The target is a bacterial peptidase S24/S26A/S26B/S26C domain-containing protein.

Target sequence: MSKKVEISYFTGQVSCGFPSPADDYLEKKLSLDEHLVRRPTSTFFVKAEGESMMPVIRSGDLLVIDRAQTVKNGDIILAIIDGEFTVKRFLRSGGAIHLLPENHVYPPIEIKEEDRFELWGVVMHIIHSPHL

Starting antibody Fv, with the heavy chain (HC) and light chain (LC) each numbered sequentially: VH: QVQLVESGGGLVQPGGSLRLSCAASGLTFSEYSMNWVRQAPGKGLEWVSVIDDDGDTNYADSVKGRFTISRHNSKNTLYLEMNSLRPEDTAVYYCARSDEEYINGMDVWGQGTTVTVSS VL: DIQLTQSPSSLSASVGDRVTITCQASQDIRFLLNWYQQKPGKAPKLLIYDAKKLHTGVPSRFSASGSGTDFTFTISSLQPEDIATYYCQHIDFAPRPTATFGGGTKVEIK

Predicted complex (target, then binder):
Amino acid sequence: MSKKVEISYFTGQVSCGFPSPADDYLEKKLSLDEHLVRRPTSTFFVKAEGESMMPVIRSGDLLVIDRAQTVKNGDIILAIIDGEFTVKRFLRSGGAIHLLPENHVYPPIEIKEEDRFELWGVVMHIIHSPHL
Amino acid sequence: QVQLVESGGGLVQPGGSLRLSCAASGLTFSEYSMNWVRQAPGKGLEWVSVIDDDGDTNYADSVKGRFTISRHNSKNTLYLEMNSLRPEDTAVYYCARSDEEYINGMDVWGQGTTVTVSS
Amino acid sequence: DIQLTQSPSSLSASVGDRVTITCQASQDIRFLLNWYQQKPGKAPKLLIYDAKKLHTGVPSRFSASGSGTDFTFTISSLQPEDIATYYCQHIDFAPRPTATFGGGTKVEIK
């Protein structure tokens, strides 16, 4: 059995724009496994590559993907399109599936025939490591 | 025939509270996102709030912290609780259904209920 | 935040005229733009979704085009029943669902 790793979590929000008083925070504990992994049996990791999901996903980010999560419009998904893996934002509209890059330099992909599309899971979390 | 009927509008003083209702019929209510959209006299349409089929909500900045959207799926009813009302909240309030799977838009609207915030 | 600017804010035209309304988004919204008609004293009615797709039951004299930031709505031959205010709308889903309406364009008959 692996041991649960509990790490300090200070409640309250830290302002990225305006300073926050440091003594307004209460210390609690958080396990990353429990926070990030809702369903371990259907969850897996994928490393992102490329620029089409910038700035939301950067090349090298670690994606936490749940294969059992029901997809909704606006979710980011991992899918196979015409035999190739891709990560895009999902939109079903007008009788078609649209795969939307976050980087608008890249064009949307419209899929009218659902047999071209294979959903592999919903991206639940994006882990960006700024020191890599 | 899908119908949405708003009720609960009226005259209220600044700082007051009001709860709007929207009764839905002819649809499987629990499967749709539901919106409130308002229109001040002589002005354009302003989106106010949404609640999706999972109960997740979002609000326009102008009403955040003062308005609460909710739904009761077994009663086919959408609600808008409005607190700390201001004169600029004076408007006709519409409820509208979003069909996010086939038509990405607000395809069914009620007739509106009027809210007047005045001293 | 996305802002939508409609032009013109009002217009008058004769029956049978071609009417064109534009909607400009403050940033690239791809195809995620809808058009609504609101007749005086009535609730809005969806006419066009996803930039160019006609909603069920909408007459073929209504059409729309555009993508990115510049969108156009056209009535090919204005009819008396087309007196209304027309609104463009952007719906977004990420990071959370939101909607934004343009300022509207009032269409009148000369």

All structures here were modeled, so every effect on binding is a prediction rather than a measurement.

## Mutant 1

HC Tyr102Phe, LC Arg30Tyr and LC Ile91Thr together left predicted affinity about unchanged. In CDR-L1, Arg30 had packed against target Leu100 and His104 and hydrogen-bonded to His104 and the Pro101 backbone. Tyrosine kept those bonds while lying against target Pro101, His104 and Pro108. HC Phe102 lost the backbone hydrogen bond to target Gly94, and LC position 91 made no steady contact either way. Gains and losses may have canceled, and the starting design remained the running best.

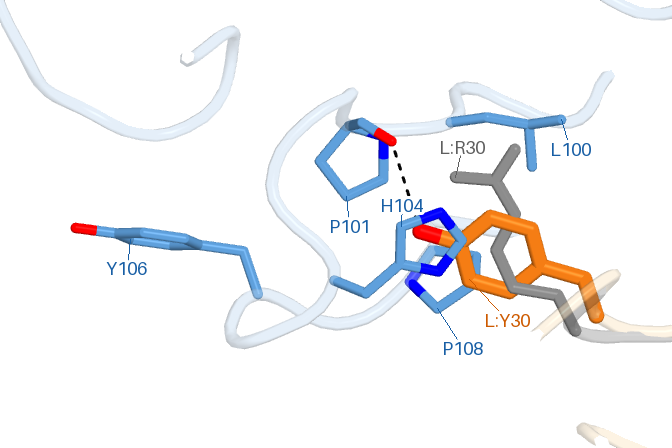
LC Arg30Tyr beside target Leu100, Pro101, His104 and Pro108, with the old side chain gray, the new one orange and target residues blue. Only one of the repeated predictions is pictured each time, with dashes for its possible hydrogen bonds; only those that persist from model to model count as bonds in the text.

## Mutant 2

Combining HC Asp54Leu with LC Arg30Ser was predicted to destabilize the complex severely. Leucine could not replace the salt bridge from Asp54 in CDR-H2 to target Lys72, and serine was probably too short to cover the surface that Arg30 had reached. No reliable binding pose emerged, so neither substitution could be singled out, and both were dropped.

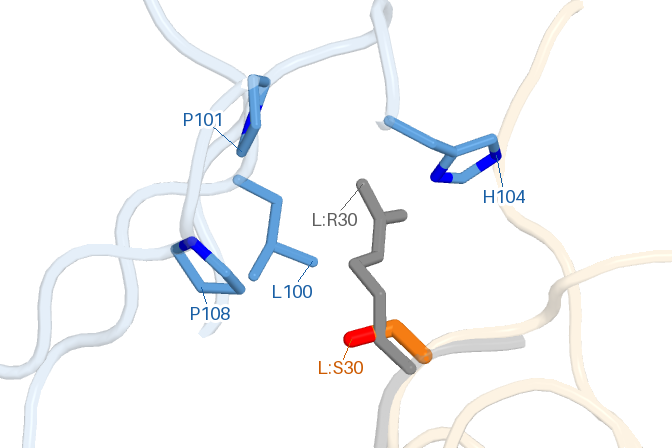
LC Arg30Ser with target Leu100, Pro101, His104 and Pro108.

## Mutant 3

The calculation neither favored nor disfavored the set of LC Phe31Trp, Asp50Asn and Phe93Ile. Phe31 had rested on target Leu91, His98 and Leu100, whereas the larger tryptophan met His98 and Pro108. Asn50 lost the hydrogen bond to target Ser93. In CDR-L3, Ile93 kept the packing on target Gly74 and Leu91 but let go of Asn73.

CDR-H3 may have compensated: HC Glu100 and Tyr102 lost their backbone hydrogen bonds, but Glu101 engaged target Ser93 and Gly94, and Ile103 reached target Leu91. Nothing was carried forward.

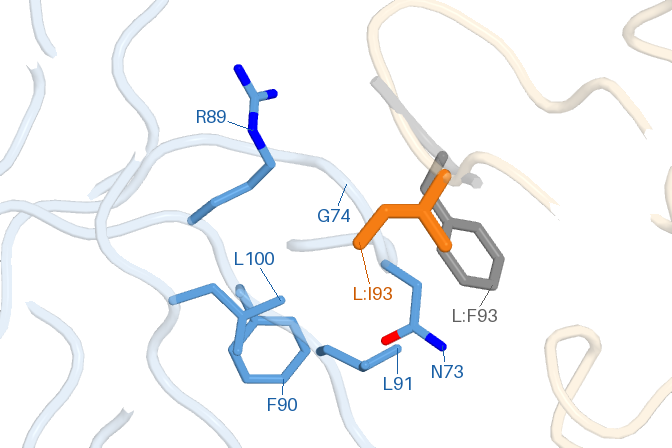
LC Phe93Ile with target Asn73, Gly74, Arg89 and Leu91.

## Mutant 4

HC Glu101His, in CDR-H3, was predicted to bind about as well as the running best. The glutamate had leaned against target Arg92 without forming a salt bridge, and histidine only grazed it. That side-chain contact apparently contributed little, and Glu101 stayed.

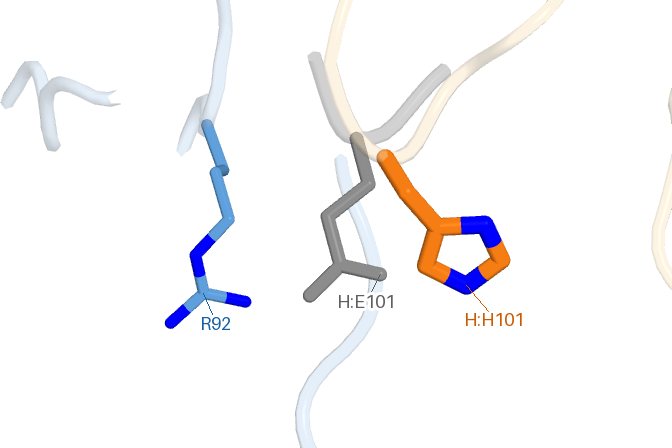
HC Glu101His next to target Arg92.

## Mutant 5

Predicted affinity increased with LC Arg30Phe alone. Phenylalanine gave up the arginine's hydrogen bonds to target Pro101 and His104, and packed against Leu100, Pro101, His104 and Pro108. A leucine, prolines and a histidine ring make a good seat for a flat, nonpolar side chain, which also avoids the cost of stripping water from a charge. Tyrosine had covered similar ground in mutant 1, but its companion substitutions obscured its own effect. This mutant became the running best.

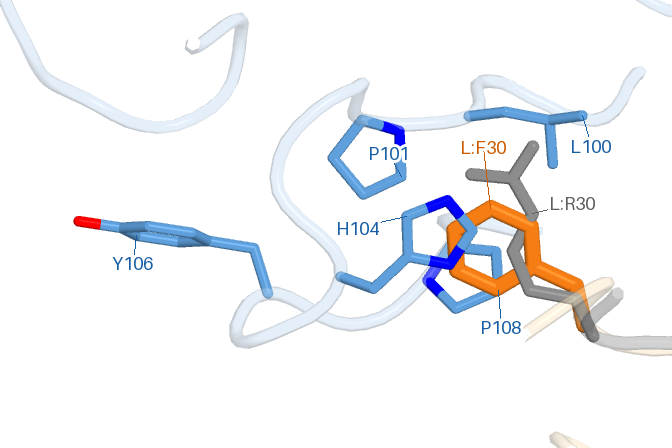
LC Arg30Phe with target Leu100, Pro101, His104, Tyr106 and Pro108.

## Mutant 6

HC Asn104Arg, LC Phe30Pro and LC Phe31Tyr were strongly disfavored by the calculation, which produced no trustworthy pose. Proline removed the newly added aromatic ring and may have distorted CDR-L1. Tyrosine added a hydroxyl where Phe31 had packed on target Leu91 and His98. Arginine placed a long, charged side chain where Asn104 had only brushed target Leu91 and Ser93. Any of these could have contributed, and all were discarded.

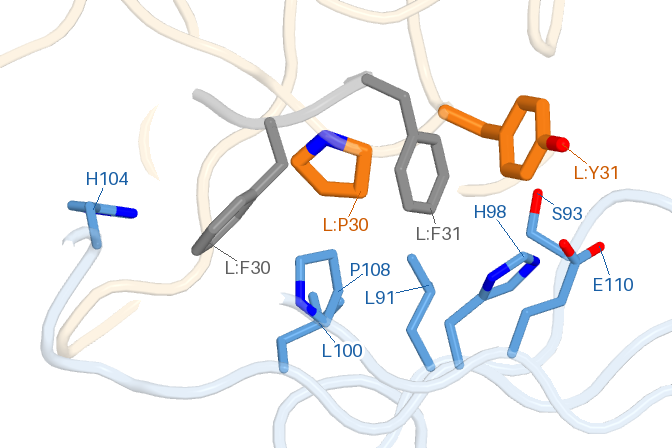
LC Phe30Pro and Phe31Tyr with target Leu91, His98, Leu100, His104 and Pro108.

## Mutant 7

With HC Tyr102Glu and LC Phe93Asn, predicted affinity held steady. Glu102 preserved the backbone-to-backbone hydrogen bond with target Gly94, which evidently did not need a tyrosine. Asn93 kept contact with target Asn73 but lost Gly74 and Leu91, while HC Asn104 gained a backbone hydrogen bond to target Ser93. That bond may have offset the lost packing. The running best was unchanged.

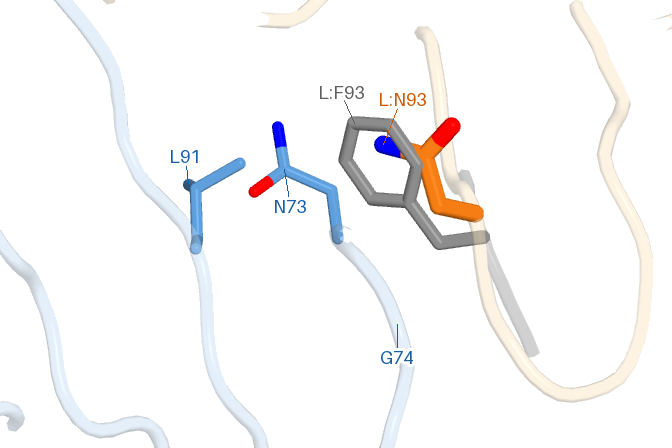
LC Phe93Asn with target Asn73, Gly74 and Leu91.

## Mutant 8

HC Asn104Asp was expected to reduce affinity. The asparagine had lightly touched target Leu91 and Ser93, while the aspartate just reached target Asn73. The backbone hydrogen bond to target Gly94 also passed from HC Tyr102 to Glu101, suggesting a shift in CDR-H3. A charge without a good partner may have been costly in this version of the loop, though the contacts did not settle the cause. The mutant was not kept.

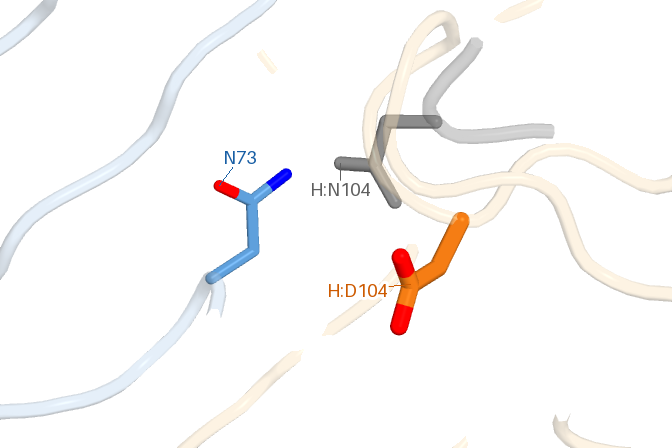
HC Asn104Asp near target Asn73, with the old binder overlaid on the new pose.

## Mutant 9

HC Asp52Arg, Ile103Gly and Asn104Asp were jointly predicted to stabilize the complex. Arg52 traded the aspartate's salt bridge with target Lys72 for a hydrogen bond to the backbone of target Asn73. Ile103 had made no steady contact, and Gly103 came just within reach of target Ser93. Asp104 had no consistent partner, and the backbone bonds from HC Glu100 to target Asn73 and HC Tyr102 to target Gly94 disappeared.

These contacts did not readily explain the gain. Because Asn104Asp alone had been disfavored, its companions presumably outweighed it or changed its surroundings, perhaps through glycine letting CDR-H3 settle differently. All three entered the running best.

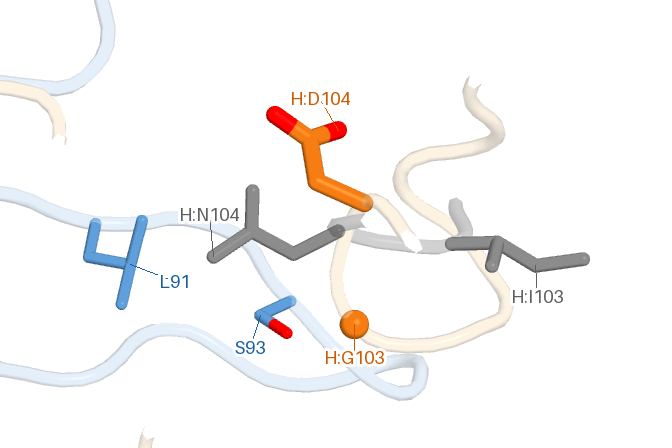
HC Asn104Asp and Ile103Gly with target Leu91 and Ser93.

## Mutant 10

LC Lys53Gln made no appreciable difference to predicted binding. The lysine, in CDR-L2, had only skimmed target Gly94, and glutamine made no lasting contact. The position seemed peripheral, and lysine was retained.

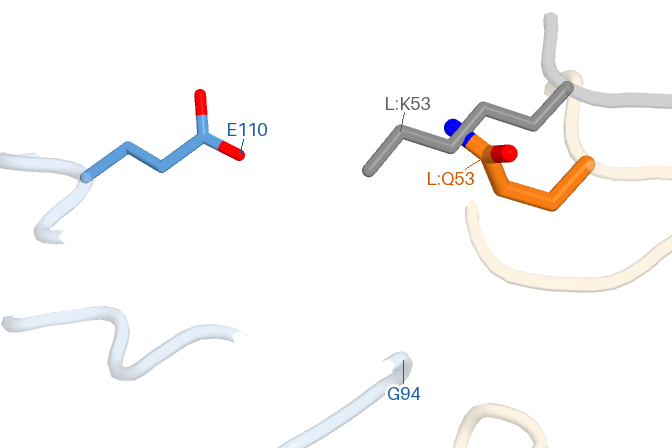
LC Lys53Gln with target Gly94 and Glu110.

## Mutant 11

The design carrying LC Phe30Ile was predicted to bind worse. Isoleucine still packed on target His104 and Pro108 but no longer on Pro101, and nearby LC Asp28 lost a hydrogen bond to target His104. Being hydrophobic was apparently not enough, as the shorter, branched side chain covered less of the patch than a flat ring. Phe30 stayed.

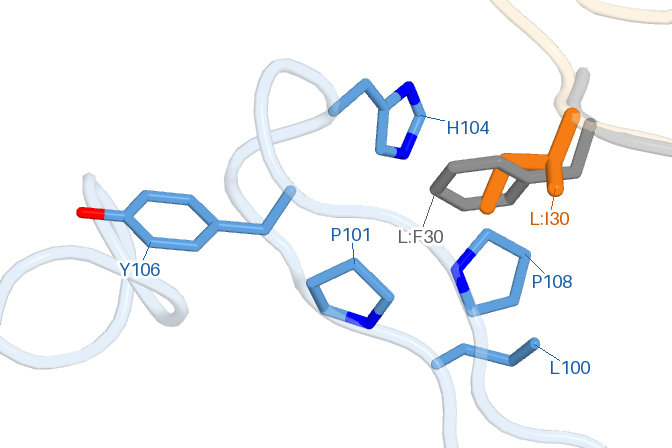
LC Phe30Ile with target Leu100, Pro101, His104, Tyr106 and Pro108.

## Mutant 12

The pair HC Asp54Asn and LC Ala94Glu was expected to enhance affinity. Ala94 in CDR-L3 had simply packed on target Arg89. Glutamate formed a salt bridge with it and reached target Val56, although it also approached the like-charged target Glu102. Asn54 gave up the salt bridge to target Lys72, but neighboring HC Asp53 paired with that lysine in this model.

HC Glu100 also hydrogen-bonded to the target Asn73 backbone, LC Leu32 met target Leu100, and LC Phe93 extended to target Arg89. The new salt bridge was a plausible source of the gain, but neither substitution was tested alone. Both joined the running best.

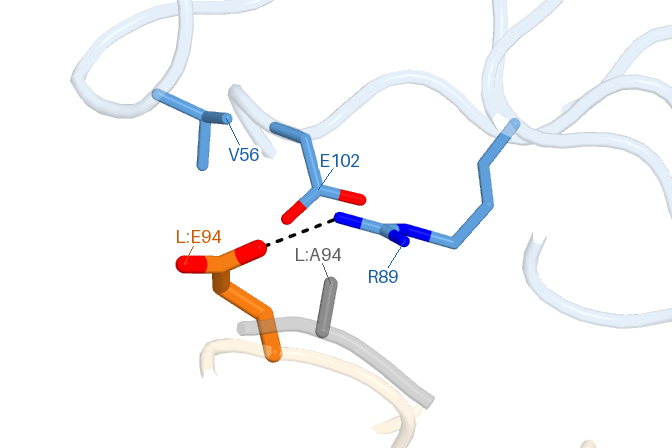
LC Ala94Glu with target Val56, Arg89 and Glu102, with the old binder overlaid on the new pose.

## Mutant 13

Predicted affinity decreased sharply with HC Glu100Asp, HC Asp104Phe and LC Phe93Lys. The shorter Asp100 left target Asn73 for Arg92 and Gly94. Phe104 packed on target Asn73 and Leu91 but could not keep the hydrogen bond that Asp104 had by then formed with Asn73. Lys93 barely reached the surface that Phe93 had covered, and its charge may have been unwelcome near target Arg89.

LC Lys53 gained a hydrogen bond to target Gly94, but HC Arg52, Asp53 and Glu101 lost their bonds to target Asn73, Lys72 and Gly94, respectively. The disruption was too broad to assign to one substitution, and none was kept.

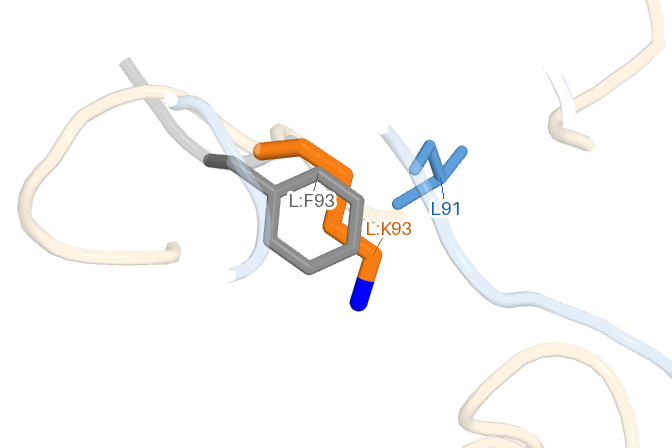
LC Phe93Lys beside target Leu91, with the old binder overlaid on the new pose.

## Mutant 14

The calculation disfavored HC Glu101Val combined with LC Asp28Glu. Val101 kept the backbone hydrogen bond to target Gly94 but lost the one to Ser93. Glu28 still packed on target His104 but lost its backbone hydrogen bond there, and LC Phe30 slipped off target Leu100. Side-chain changes seemed to have moved the backbone in both loops, so even the conservative Asp-to-Glu exchange could not be assumed harmless. Both were dropped.

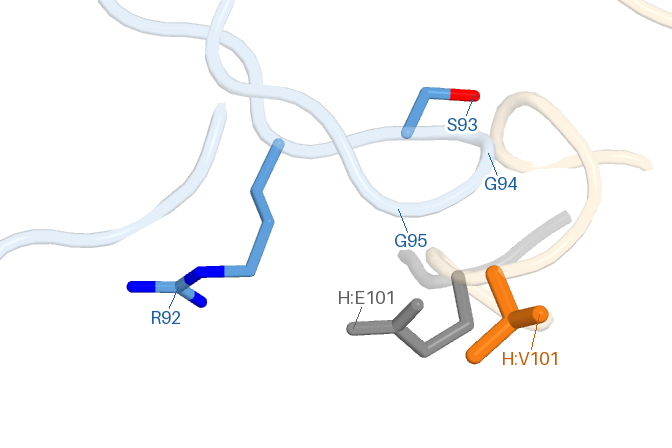
HC Glu101Val with target Arg92, Ser93, Gly94 and Gly95.

## Mutant 15

HC Glu100Thr on its own was predicted to destabilize the complex. Threonine still packed against target Asn73 but did not hydrogen-bond to its backbone as glutamate had. As with aspartate in mutant 13, the side chain was probably too short. Glu100 remained.

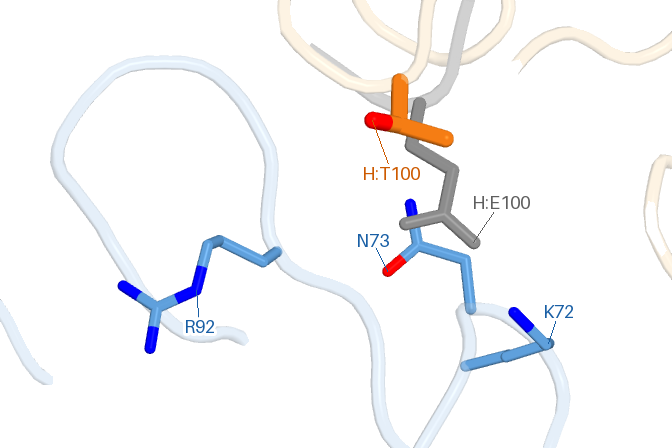
HC Glu100Thr with target Lys72, Asn73 and Arg92.

## Mutant 16

HC Glu101Arg with LC Phe93His was predicted to bind worse than the running best. Arg101 held the backbone bond to target Gly94 but lost that to Ser93. His93 kept target Asn73 and Leu91 but lost Gly74 and Arg89, the latter now packing against LC Glu94. HC Glu100 left target Asn73, HC Asp53 lost its salt bridge, and HC Arg52 came close to the like-charged target Lys72. Extra positive charge may have suited this basic surface poorly, though the substitutions were not separated. Neither was kept.

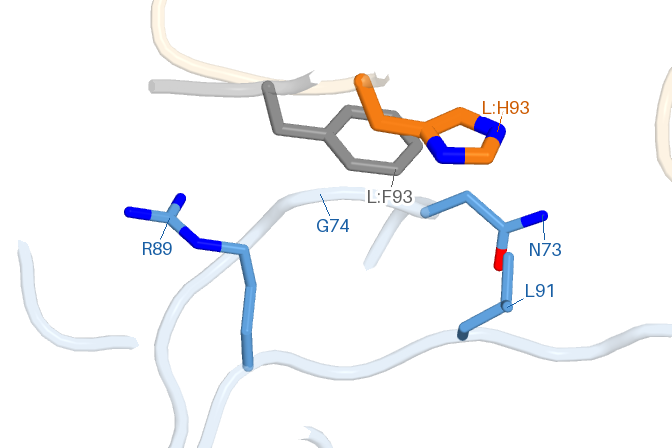
LC Phe93His with target Asn73, Gly74, Arg89 and Leu91.

## The final design

Mutant 12 was the best overall. It carried HC Asp52Arg, Asp54Asn, Ile103Gly and Asn104Asp, plus LC Arg30Phe and Ala94Glu. It was predicted to bind far better than the starting design, with a confidently modeled interface.

Final sequence: VH: QVQLVESGGGLVQPGGSLRLSCAASGLTFSEYSMNWVRQAPGKGLEWVSVIRDNGDTNYADSVKGRFTISRHNSKNTLYLEMNSLRPEDTAVYYCARSDEEYGDGMDVWGQGTTVTVSS VL: DIQLTQSPSSLSASVGDRVTITCQASQDIFFLLNWYQQKPGKAPKLLIYDAKKLHTGVPSRFSASGSGTDFTFTISSLQPEDIATYYCQHIDFEPRPTATFGGGTKVEIK

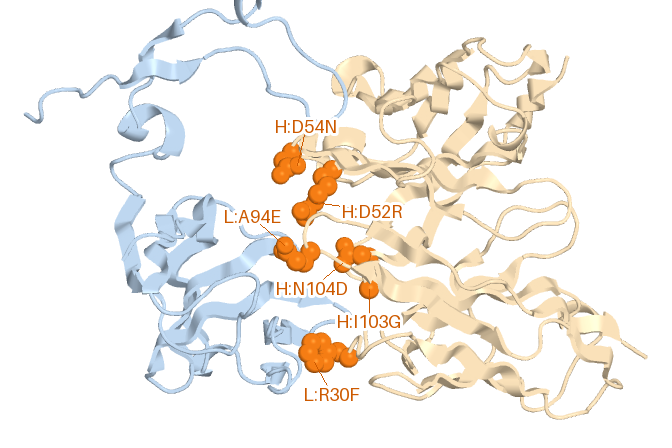
The final complex, with the target pale blue, the binder pale orange and side chains that differ from the start as orange spheres.

## What the predictions favored

The clearest preference was for a flat, nonpolar ring at LC 30, covering target Leu100, Pro101, His104 and Pro108. Phenylalanine was favored there over both arginine and isoleucine. LC Phe31 and Leu32 extended the packing across target Leu91, His98 and Leu100, and LC Asp28 held target His104. LC Phe93 covered the surface from target Gly74 to Leu91, though isoleucine and asparagine had been tolerated in earlier combinations.

Around this packing, the best model placed acids against the target's basic residues: LC Glu94 at Arg89 and HC Asp53 at Lys72. Target Asn73 called for hydrogen-bonding partners with enough reach, especially HC Glu100, joined by HC Arg52 and Asp104. Target Ser93 and Gly94 were held by the CDR-H3 backbone at Glu101 and Gly103, with LC Asp50 also bonding to Ser93.

The predictions argued against shortening LC 30 or HC 100, and against introducing HC Asp104 without its companion substitutions. More tentatively, since the evidence came from combinations, they disfavored proline at LC 30 and new positive charges at LC 93, HC 101 or HC 104.